Scientist: The target is a WYL domain-containing protein from Pseudomonadota: MGQDHLRLAIRLERRLYLHYRDAGGRVSQRVVWPFALVYFEQARVLMAWCEQRGDFRNFRADRIAQAELQEDRYPRRRRALLQALRRTRDDAGHSLLPETDSIDR

The starting nanobody, numbered sequentially along its chain, is: QVQLQESGGGLVQAGGSLRLSCAASGHTSSIYRVGWFRQAPGKEREFVGAIIWAGGITSYADSVKDRFTISRDNAKNTVYLEMNNLKPEDTAVYYCAARTKRGGDQHLPDGYDYWGQGTQVTVSS

The two are predicted to dock like this:
């Protein structure tokens, strides 16, 4: 499994090639810039910038069929990605950070 | 209700540089992403690069990375495309485009809501 690759890619700020299975079972591929792995509603969620979408996305770790660590570092620091995420709002004006039931999550 | 106006196009020799500007007006606070596209004669409009308006994260097509830089002047609501080491294959009409919602594929013209008129860039060998 590629879970060690998730943490390593975050720590090393490297690009990650994901094979992701959506809710309908369809597998697709993308390159992402992973910057956090969080627990949300009892699932592990990878927070990343998606090169194809040009947007932040959250990927359920249990839906990642394969994760391939790339040699290239992504061109932004993790903190810069977090800061950009905090500045960015959805269409309703809400934060893009995963909503939690408590501050300690 | 976003208007975009490109400027800075022209004729340049191979190896040269140009800086294109994309001035945004109207409801610019609604802009999520600005993209640059180009269209050569007989070809489809192709993605060059993009910048997230608020966060400033940039993306580039492989064919132009390391040669092109996108930046934003916060005070002027203007996005720049700085093109260096230009090649004849960079010859095209360059368009800036804006998306005011999240989502969409940044590489596809359908992912953008507002378009400028385009500016011609011609690179001679």
């Amino acid at each position: 499994m590629g879970q060690d690759h998730l943490r390593l890619a975050i720590r090393l700020e490297r690009r990650l090639y994901l094979h992701y299975r959506d809710a309908g079972g369809r597998v697709s591929q993308r390159v992402v810039w992973p910057f956090a792995l969080v627990y949300f509603e009892q699932a592990r969620v990878l927070m990343a910038w998606c090169e194809q979408r040009g947007d932040f996305r959250n990927f359920r770790a249990d839906r990642i069929a394969q994760a391939e660590l790339q040699e290239d570092r992504y061109p932004r620091r993790r903190r810069a990605l977090l800061q950009a995420l905090r500045r960015t709002r959805d269409d309703a004006g809400h934060s893009l950070l995963p909503e939690t039931d408590s501050i300690d999550r | 209700q976003v208007q975009l106006q490109e400027s800075g196009g022209g004729l340049v020799q191979a190896g040269g540089s140009l800086r294109l500007s994309c001035a945004a007006s109207g409801h610019t606070s609604s802009i999520y992403r600005v993209g640059w596209f180009r269209q050569a004669p007989g070809k489809e409009r192709e993605f060059v690069g993009a910048i997230i308006w608020a966060g400033g994260i940039t993306s580039y097509a492989d064919s132009v990375k390391d040669r092109f830089t996108i930046s934003r002047d916060n005070a002027k609501n203007t996005v720049y495309l700085e093109m260096n080491n230009l090649k004849p294959e960079d010859t095209a009409v360059y368009y800036c485009a804006a998306r005011t919602k999240r989502g969409g594929d940044q590489h596809l013209p359908d992912g953008y809501d507002y378009w400028g008129q385009g500016t011609q860039v011609t690179v001679s060998s």

All structures and binding effects here are computed estimates that await experimental confirmation.

Does S59R+G104E make the nanobody a weaker binder?

Colleague: Yes, it is predicted to be far weaker. Binder Ser59 in CDR2 and Gly104 in CDR3 only graze target Trp49 and Arg53, respectively, and the mutant has no reliable bound structure. Long, charged side chains may not fit at these margins.

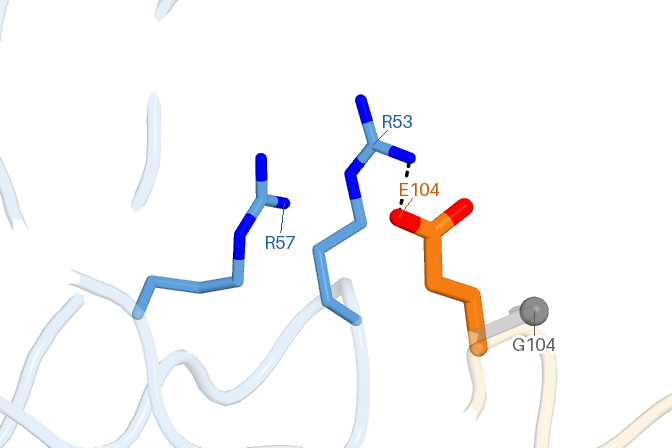
G104E near target Arg53 and Arg57, with the old side chain gray, the new one orange and target residues blue. Each close-up shows one of several predicted models, with close polar atoms joined by dashes; the text goes by what most predictions agree on, which may be fewer bonds.

Scientist: Does it bind better with R102S+H107Y?

Colleague: No, predicted binding is about the same. In CDR3, Arg102 forms a salt bridge with target Asp55, hydrogen-bonds to Phe56 and Asp91, and rests against Leu96; serine merely brushes Asp55. Tyrosine at binder position 107 bonds to the backbone of target Glu51 instead of Gln52. The arginine seems dispensable, unless tyrosine compensates. Neither substitution is kept.

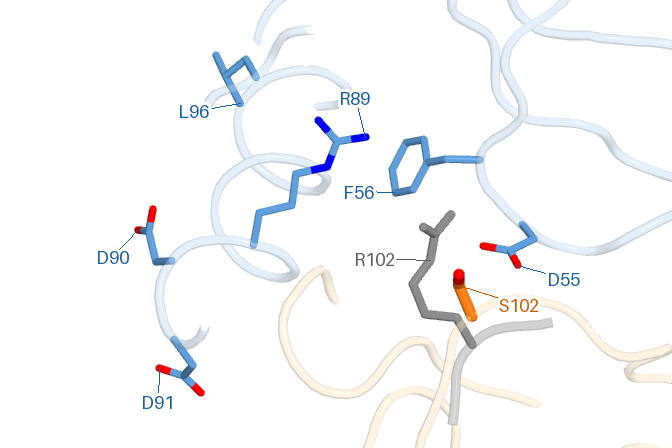
R102S with target Asp55, Phe56, Asp91 and Leu96.

Scientist: Should G104K+D105M be considered a downgrade from the parent sequence?

Colleague: Yes, a large predicted downgrade. These CDR3 residues lightly touch target Arg53 and Gln52, and their replacements cannot be placed with confidence. Such faint contacts don't explain the loss, though the loop may need glycine's flexibility.

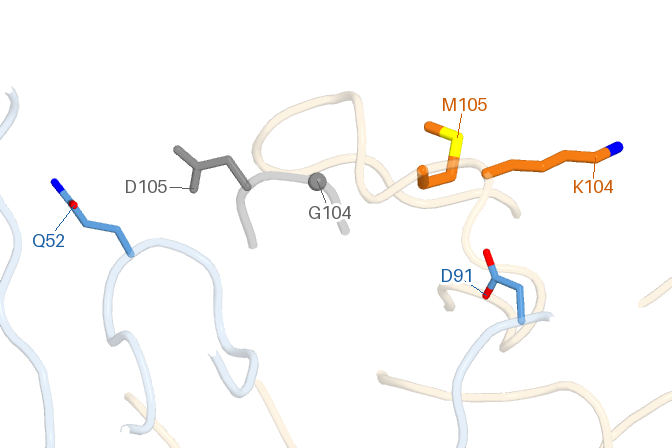
G104K+D105M laid onto the parent's pose, beside target Gln52 and Asp91.

Scientist: Does R102F+D105S push affinity up or down?

Colleague: Far down, by the prediction, leaving no dependable binding mode. Phenylalanine cannot reproduce binder Arg102's salt bridge to target Asp55, but neither can the serine tolerated earlier. The ring's bulk or the loss of binder Asp105 is therefore a likelier cause.

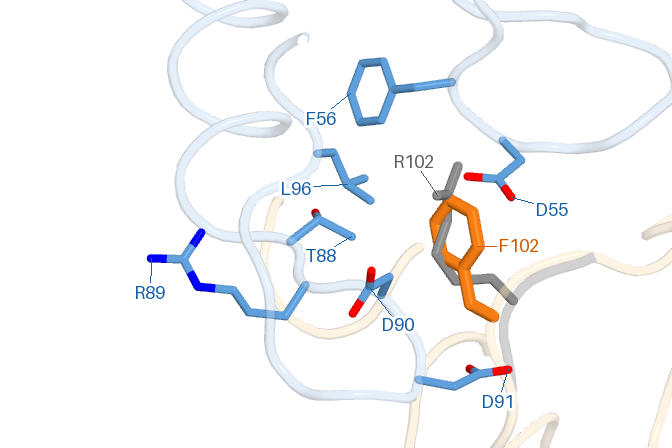
R102F laid onto the parent's pose, near target Asp55, Phe56, Asp91 and Leu96.

Scientist: Tell me whether R33Y+I52T hurts or helps binding.

Colleague: It hurts predicted binding badly. Arg33 in CDR1 hydrogen-bonds to the backbone of target Arg53 and Gly54, while Ile52 in CDR2 lies against target Trp49. The new contacts are uncertain, but tyrosine may miss those bonds, and threonine offers the tryptophan less nonpolar surface.

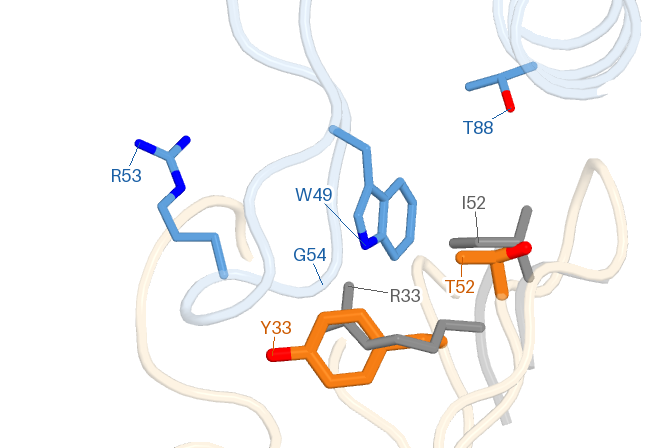
R33Y+I52T with target Trp49, Arg53, Gly54 and Thr88.

Scientist: Does S59E+Q106Y weaken binding?

Colleague: Yes, modelled binding is much weaker, with no trustworthy pose. Gln106 in CDR3 hydrogen-bonds to the backbone of target Glu51 and Gln52 and nestles against Arg53 and Gly54. A rigid ring may fit that turn poorly, or the new charge near target Trp49 may be unwelcome.

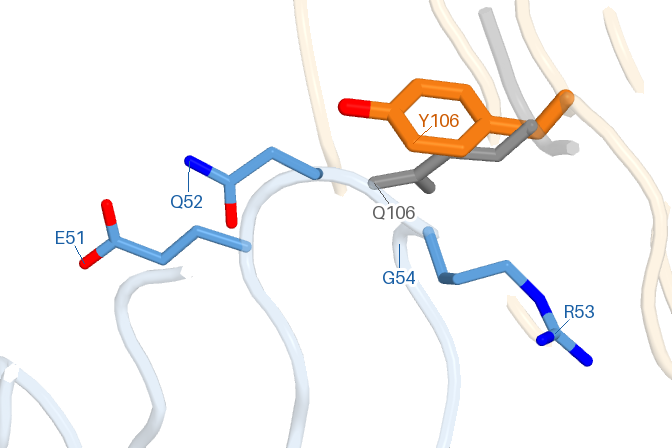
Q106Y beside target Glu51 through Gly54.

Scientist: Is binding better with I52F+R102S?

Colleague: Yes, it is predicted to be better, and this mutant becomes the parent sequence. Binder Phe52 keeps isoleucine's contact with target Trp49 and also reaches Asp55, Phe56 and Thr88, while Ser102 gives up the salt bridge. Nearby, binder Ala54 takes over from Ile57 against target Ala84. A ring plausibly suits this partly aromatic patch, although neither substitution is tested alone.

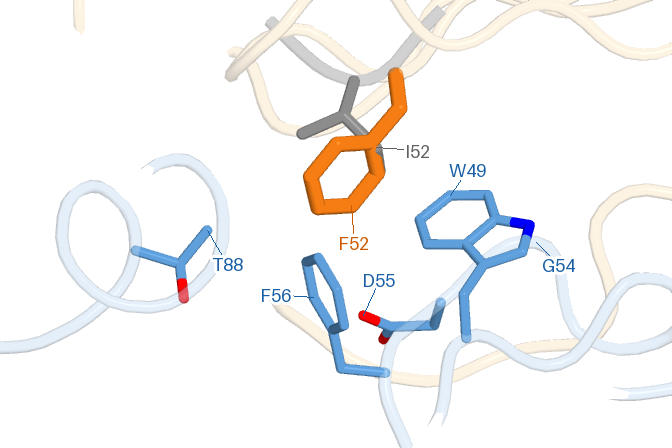
I52F among target Trp49, Asp55, Phe56 and Thr88.

Scientist: Is F52Y+D105Q a downgrade from that new parent sequence?

Colleague: Yes, a severe one is predicted, and the complex becomes uncertain. Tyrosine adds a hydroxyl where binder Phe52 meets target Trp49 and Phe56, possibly crowding the site or burying an unpaired polar group. Replacing binder Asp105, which skims target Gln52 and Arg53, could also contribute.

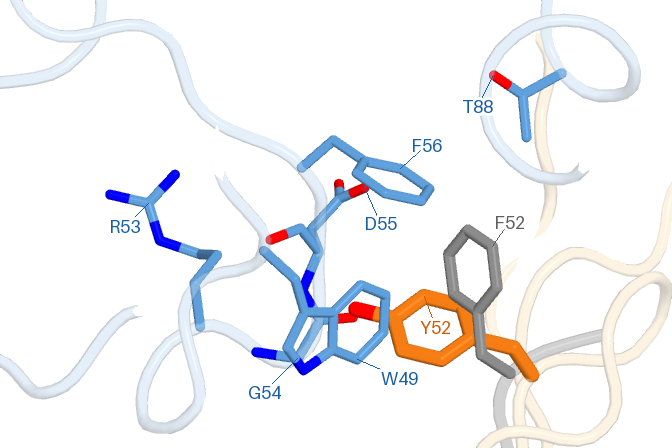
F52Y laid onto the parent's pose, among target Trp49, Asp55, Phe56 and Thr88.

Scientist: Which way does A54V+Q106L move affinity?

Colleague: Computed affinity falls steeply, with no convincing bound arrangement. Leucine lacks the amide that lets binder Gln106 bond to the backbone of target Glu51. In CDR2, Ala54 sits against the target's helical Ala84 and Arg87, where branched valine may be too large.

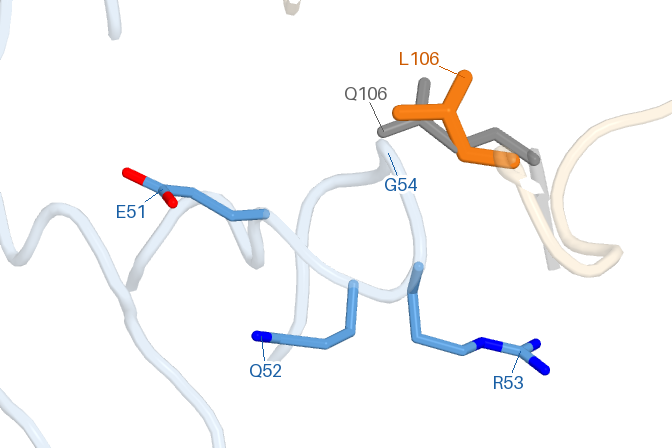
Q106L beside target Glu51 through Gly54.

Scientist: Does Y32W+G103R hurt or help?

Colleague: It is expected to hurt greatly. Target Asp55 accepts hydrogen bonds from Tyr32 in CDR1 and the backbone of Gly103 in CDR3. The mutant's contacts are unclear, but removing the hydroxyl and enlarging both residues could disturb that arrangement.

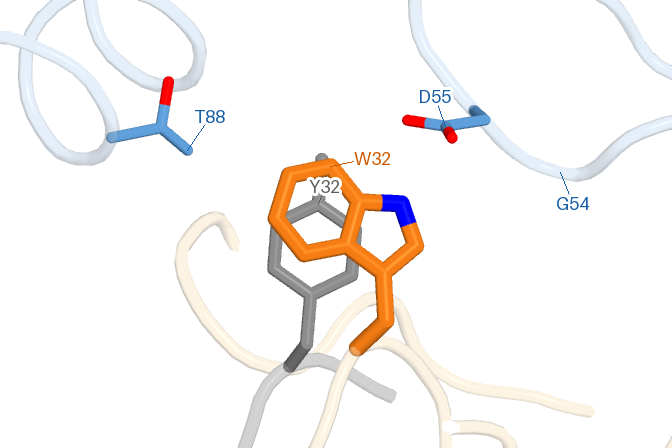
Y32W with target Gly54, Asp55 and Thr88.

Scientist: Does G55I+D105S make a weaker binder?

Colleague: Yes, far weaker in the prediction, which finds no reliable fit. Binder Gly55 in CDR2 just reaches target Arg76, Ala84 and Arg87. Isoleucine could crowd the target helix or strain its own loop, though binder Asp105 is again replaced too.

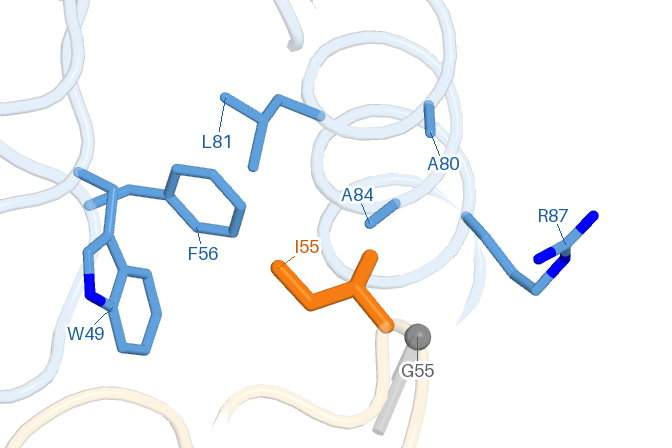
G55I near target Trp49, Leu81, Ala84 and Arg87.

Scientist: Does G56Y+I57T improve binding?

Colleague: No, predicted binding is much worse. In CDR2, the Gly56 backbone hydrogen-bonds to target Arg76, and Ile57 leans on target Trp33 and Trp49. Without a credible mutant pose, I can only infer that tyrosine distorts the loop or threonine covers the tryptophans poorly.

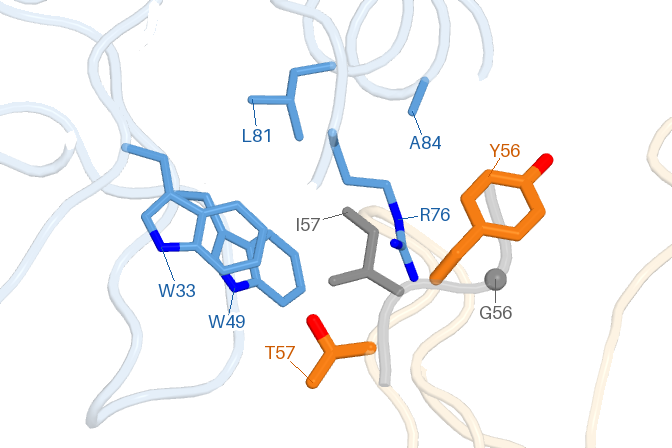
G56Y+I57T with target Trp33, Trp49 and Arg76.

Scientist: Would you call Y32R+V34M a downgrade?

Colleague: No, a large predicted upgrade, and both substitutions join the parent sequence. Binder Tyr32 hydrogen-bonds to target Asp55 and contacts Thr88; arginine instead forms a salt bridge with Asp55 and bonds to the Arg89 backbone. Neighboring hydrogen bonds shift, with binder Arg33 regaining target Arg53 and binder Gly103 losing Asp55. Charge pairing is a plausible explanation, since neither residue at CDR1 position 34 steadily touches the target, but methionine could act indirectly.

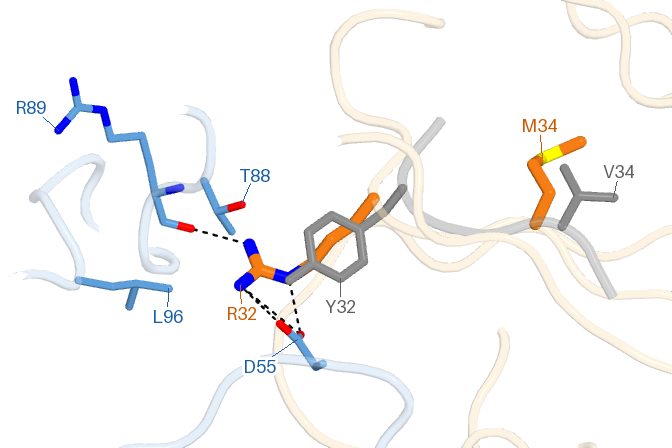
Y32R+V34M with target Asp55, Thr88, Arg89 and Leu96.

Scientist: I'd welcome your opinion on whether M34V+F52L pushes affinity up or down.

Colleague: Neither direction, the prediction suggests, so the parent sequence stays. Binder Leu52 retains target Trp49, Phe56 and Thr88 but loses Asp55, and the rest of CDR2 resettles, giving up its bond to target Arg76. Binder position 34 still has no lasting contact. Apparently neither methionine there nor a ring at 52 is essential.

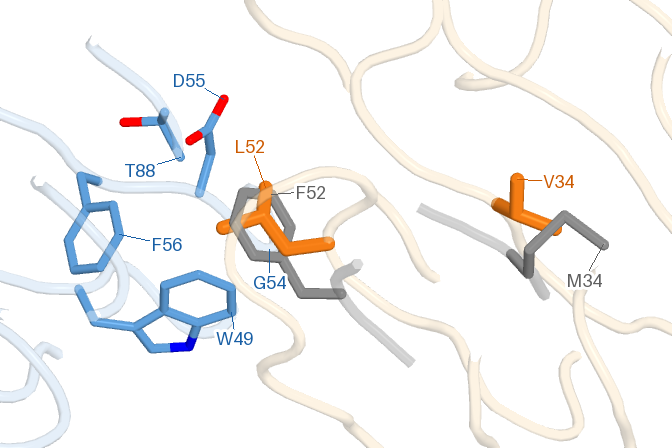
M34V+F52L with target Trp49, Asp55, Phe56 and Thr88.

Scientist: Say whether R33Y+A54F hurts or helps.

Colleague: It hurts modelled binding considerably. Binder Tyr33 only grazes target Arg53 and Gly54, losing arginine's hydrogen bond to the Arg53 backbone. Binder Phe54 lies against target Arg87 and Thr88, whereas alanine meets Ala84. The missing bond, the added bulk or both could be responsible.

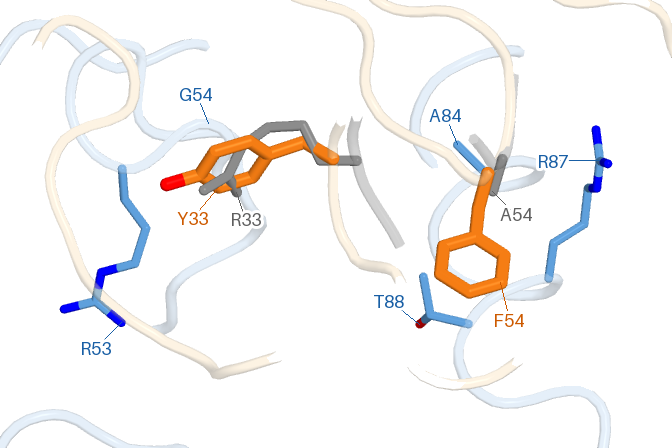
R33Y+A54F with target Arg53, Gly54, Ala84, Arg87 and Thr88.

Scientist: Is binding weaker with H107Y+L108P?

Colleague: Yes, it is predicted to be far weaker, with no well-defined complex. In CDR3, His107 rests on target Gln52, while Leu108 makes no consistent contact. Tyrosine at 107 is tolerated in an earlier mutant, so proline's constraint on the backbone is a suspect, though unproven.

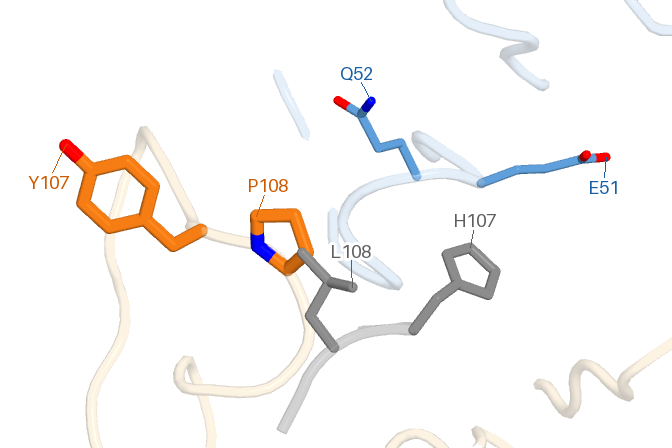
H107Y+L108P laid onto the parent's pose, beside target Glu51 and Gln52.

Scientist: Which design comes out best overall?

Colleague: The one carrying Y32R+V34M+I52F+R102S, which has a confidently modelled interface and is predicted to bind far better than the start: QVQLQESGGGLVQAGGSLRLSCAASGHTSSIRRMGWFRQAPGKEREFVGAIFWAGGITSYADSVKDRFTISRDNAKNTVYLEMNNLKPEDTAVYYCAARTKSGGDQHLPDGYDYWGQGTQVTVSS

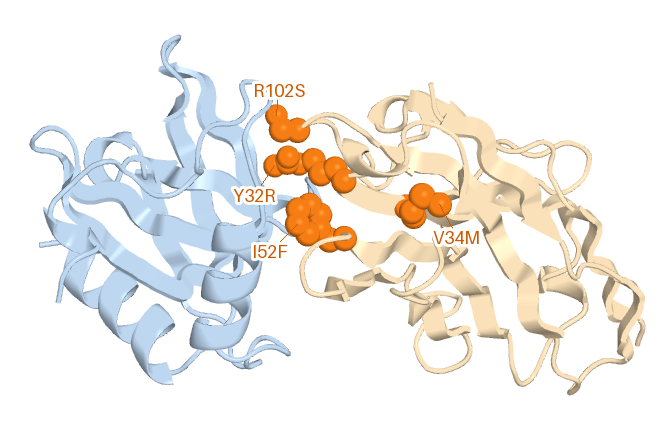
The final complex, with the target pale blue, the binder pale orange and the side chains of Y32R+V34M+I52F+R102S as orange spheres.

Scientist: What does this target want from a binder?

Colleague: The predictions favor polar contacts beside a hydrophobic patch. In CDR1, that means Arg32 pairing with target Asp55, and Arg33 bonding to the target backbone at Arg53. In CDR3, Gln106 holds the target's turn from Glu51 to Gly54, while position 102 can be as small as serine. In CDR2, they favor phenylalanine or leucine at 52 against target Trp49 and Phe56, with isoleucine at 57 covering the target's tryptophans.

They disfavor mutants that put hydroxyl-bearing residues at binder positions 52 or 57, replace Arg33, Asp105 or Gln106, enlarge Ala54 or the glycines at 55, 56, 103 and 104, charge position 59, or introduce proline at 108. Because the substitutions come in pairs, each of those warnings remains an inference.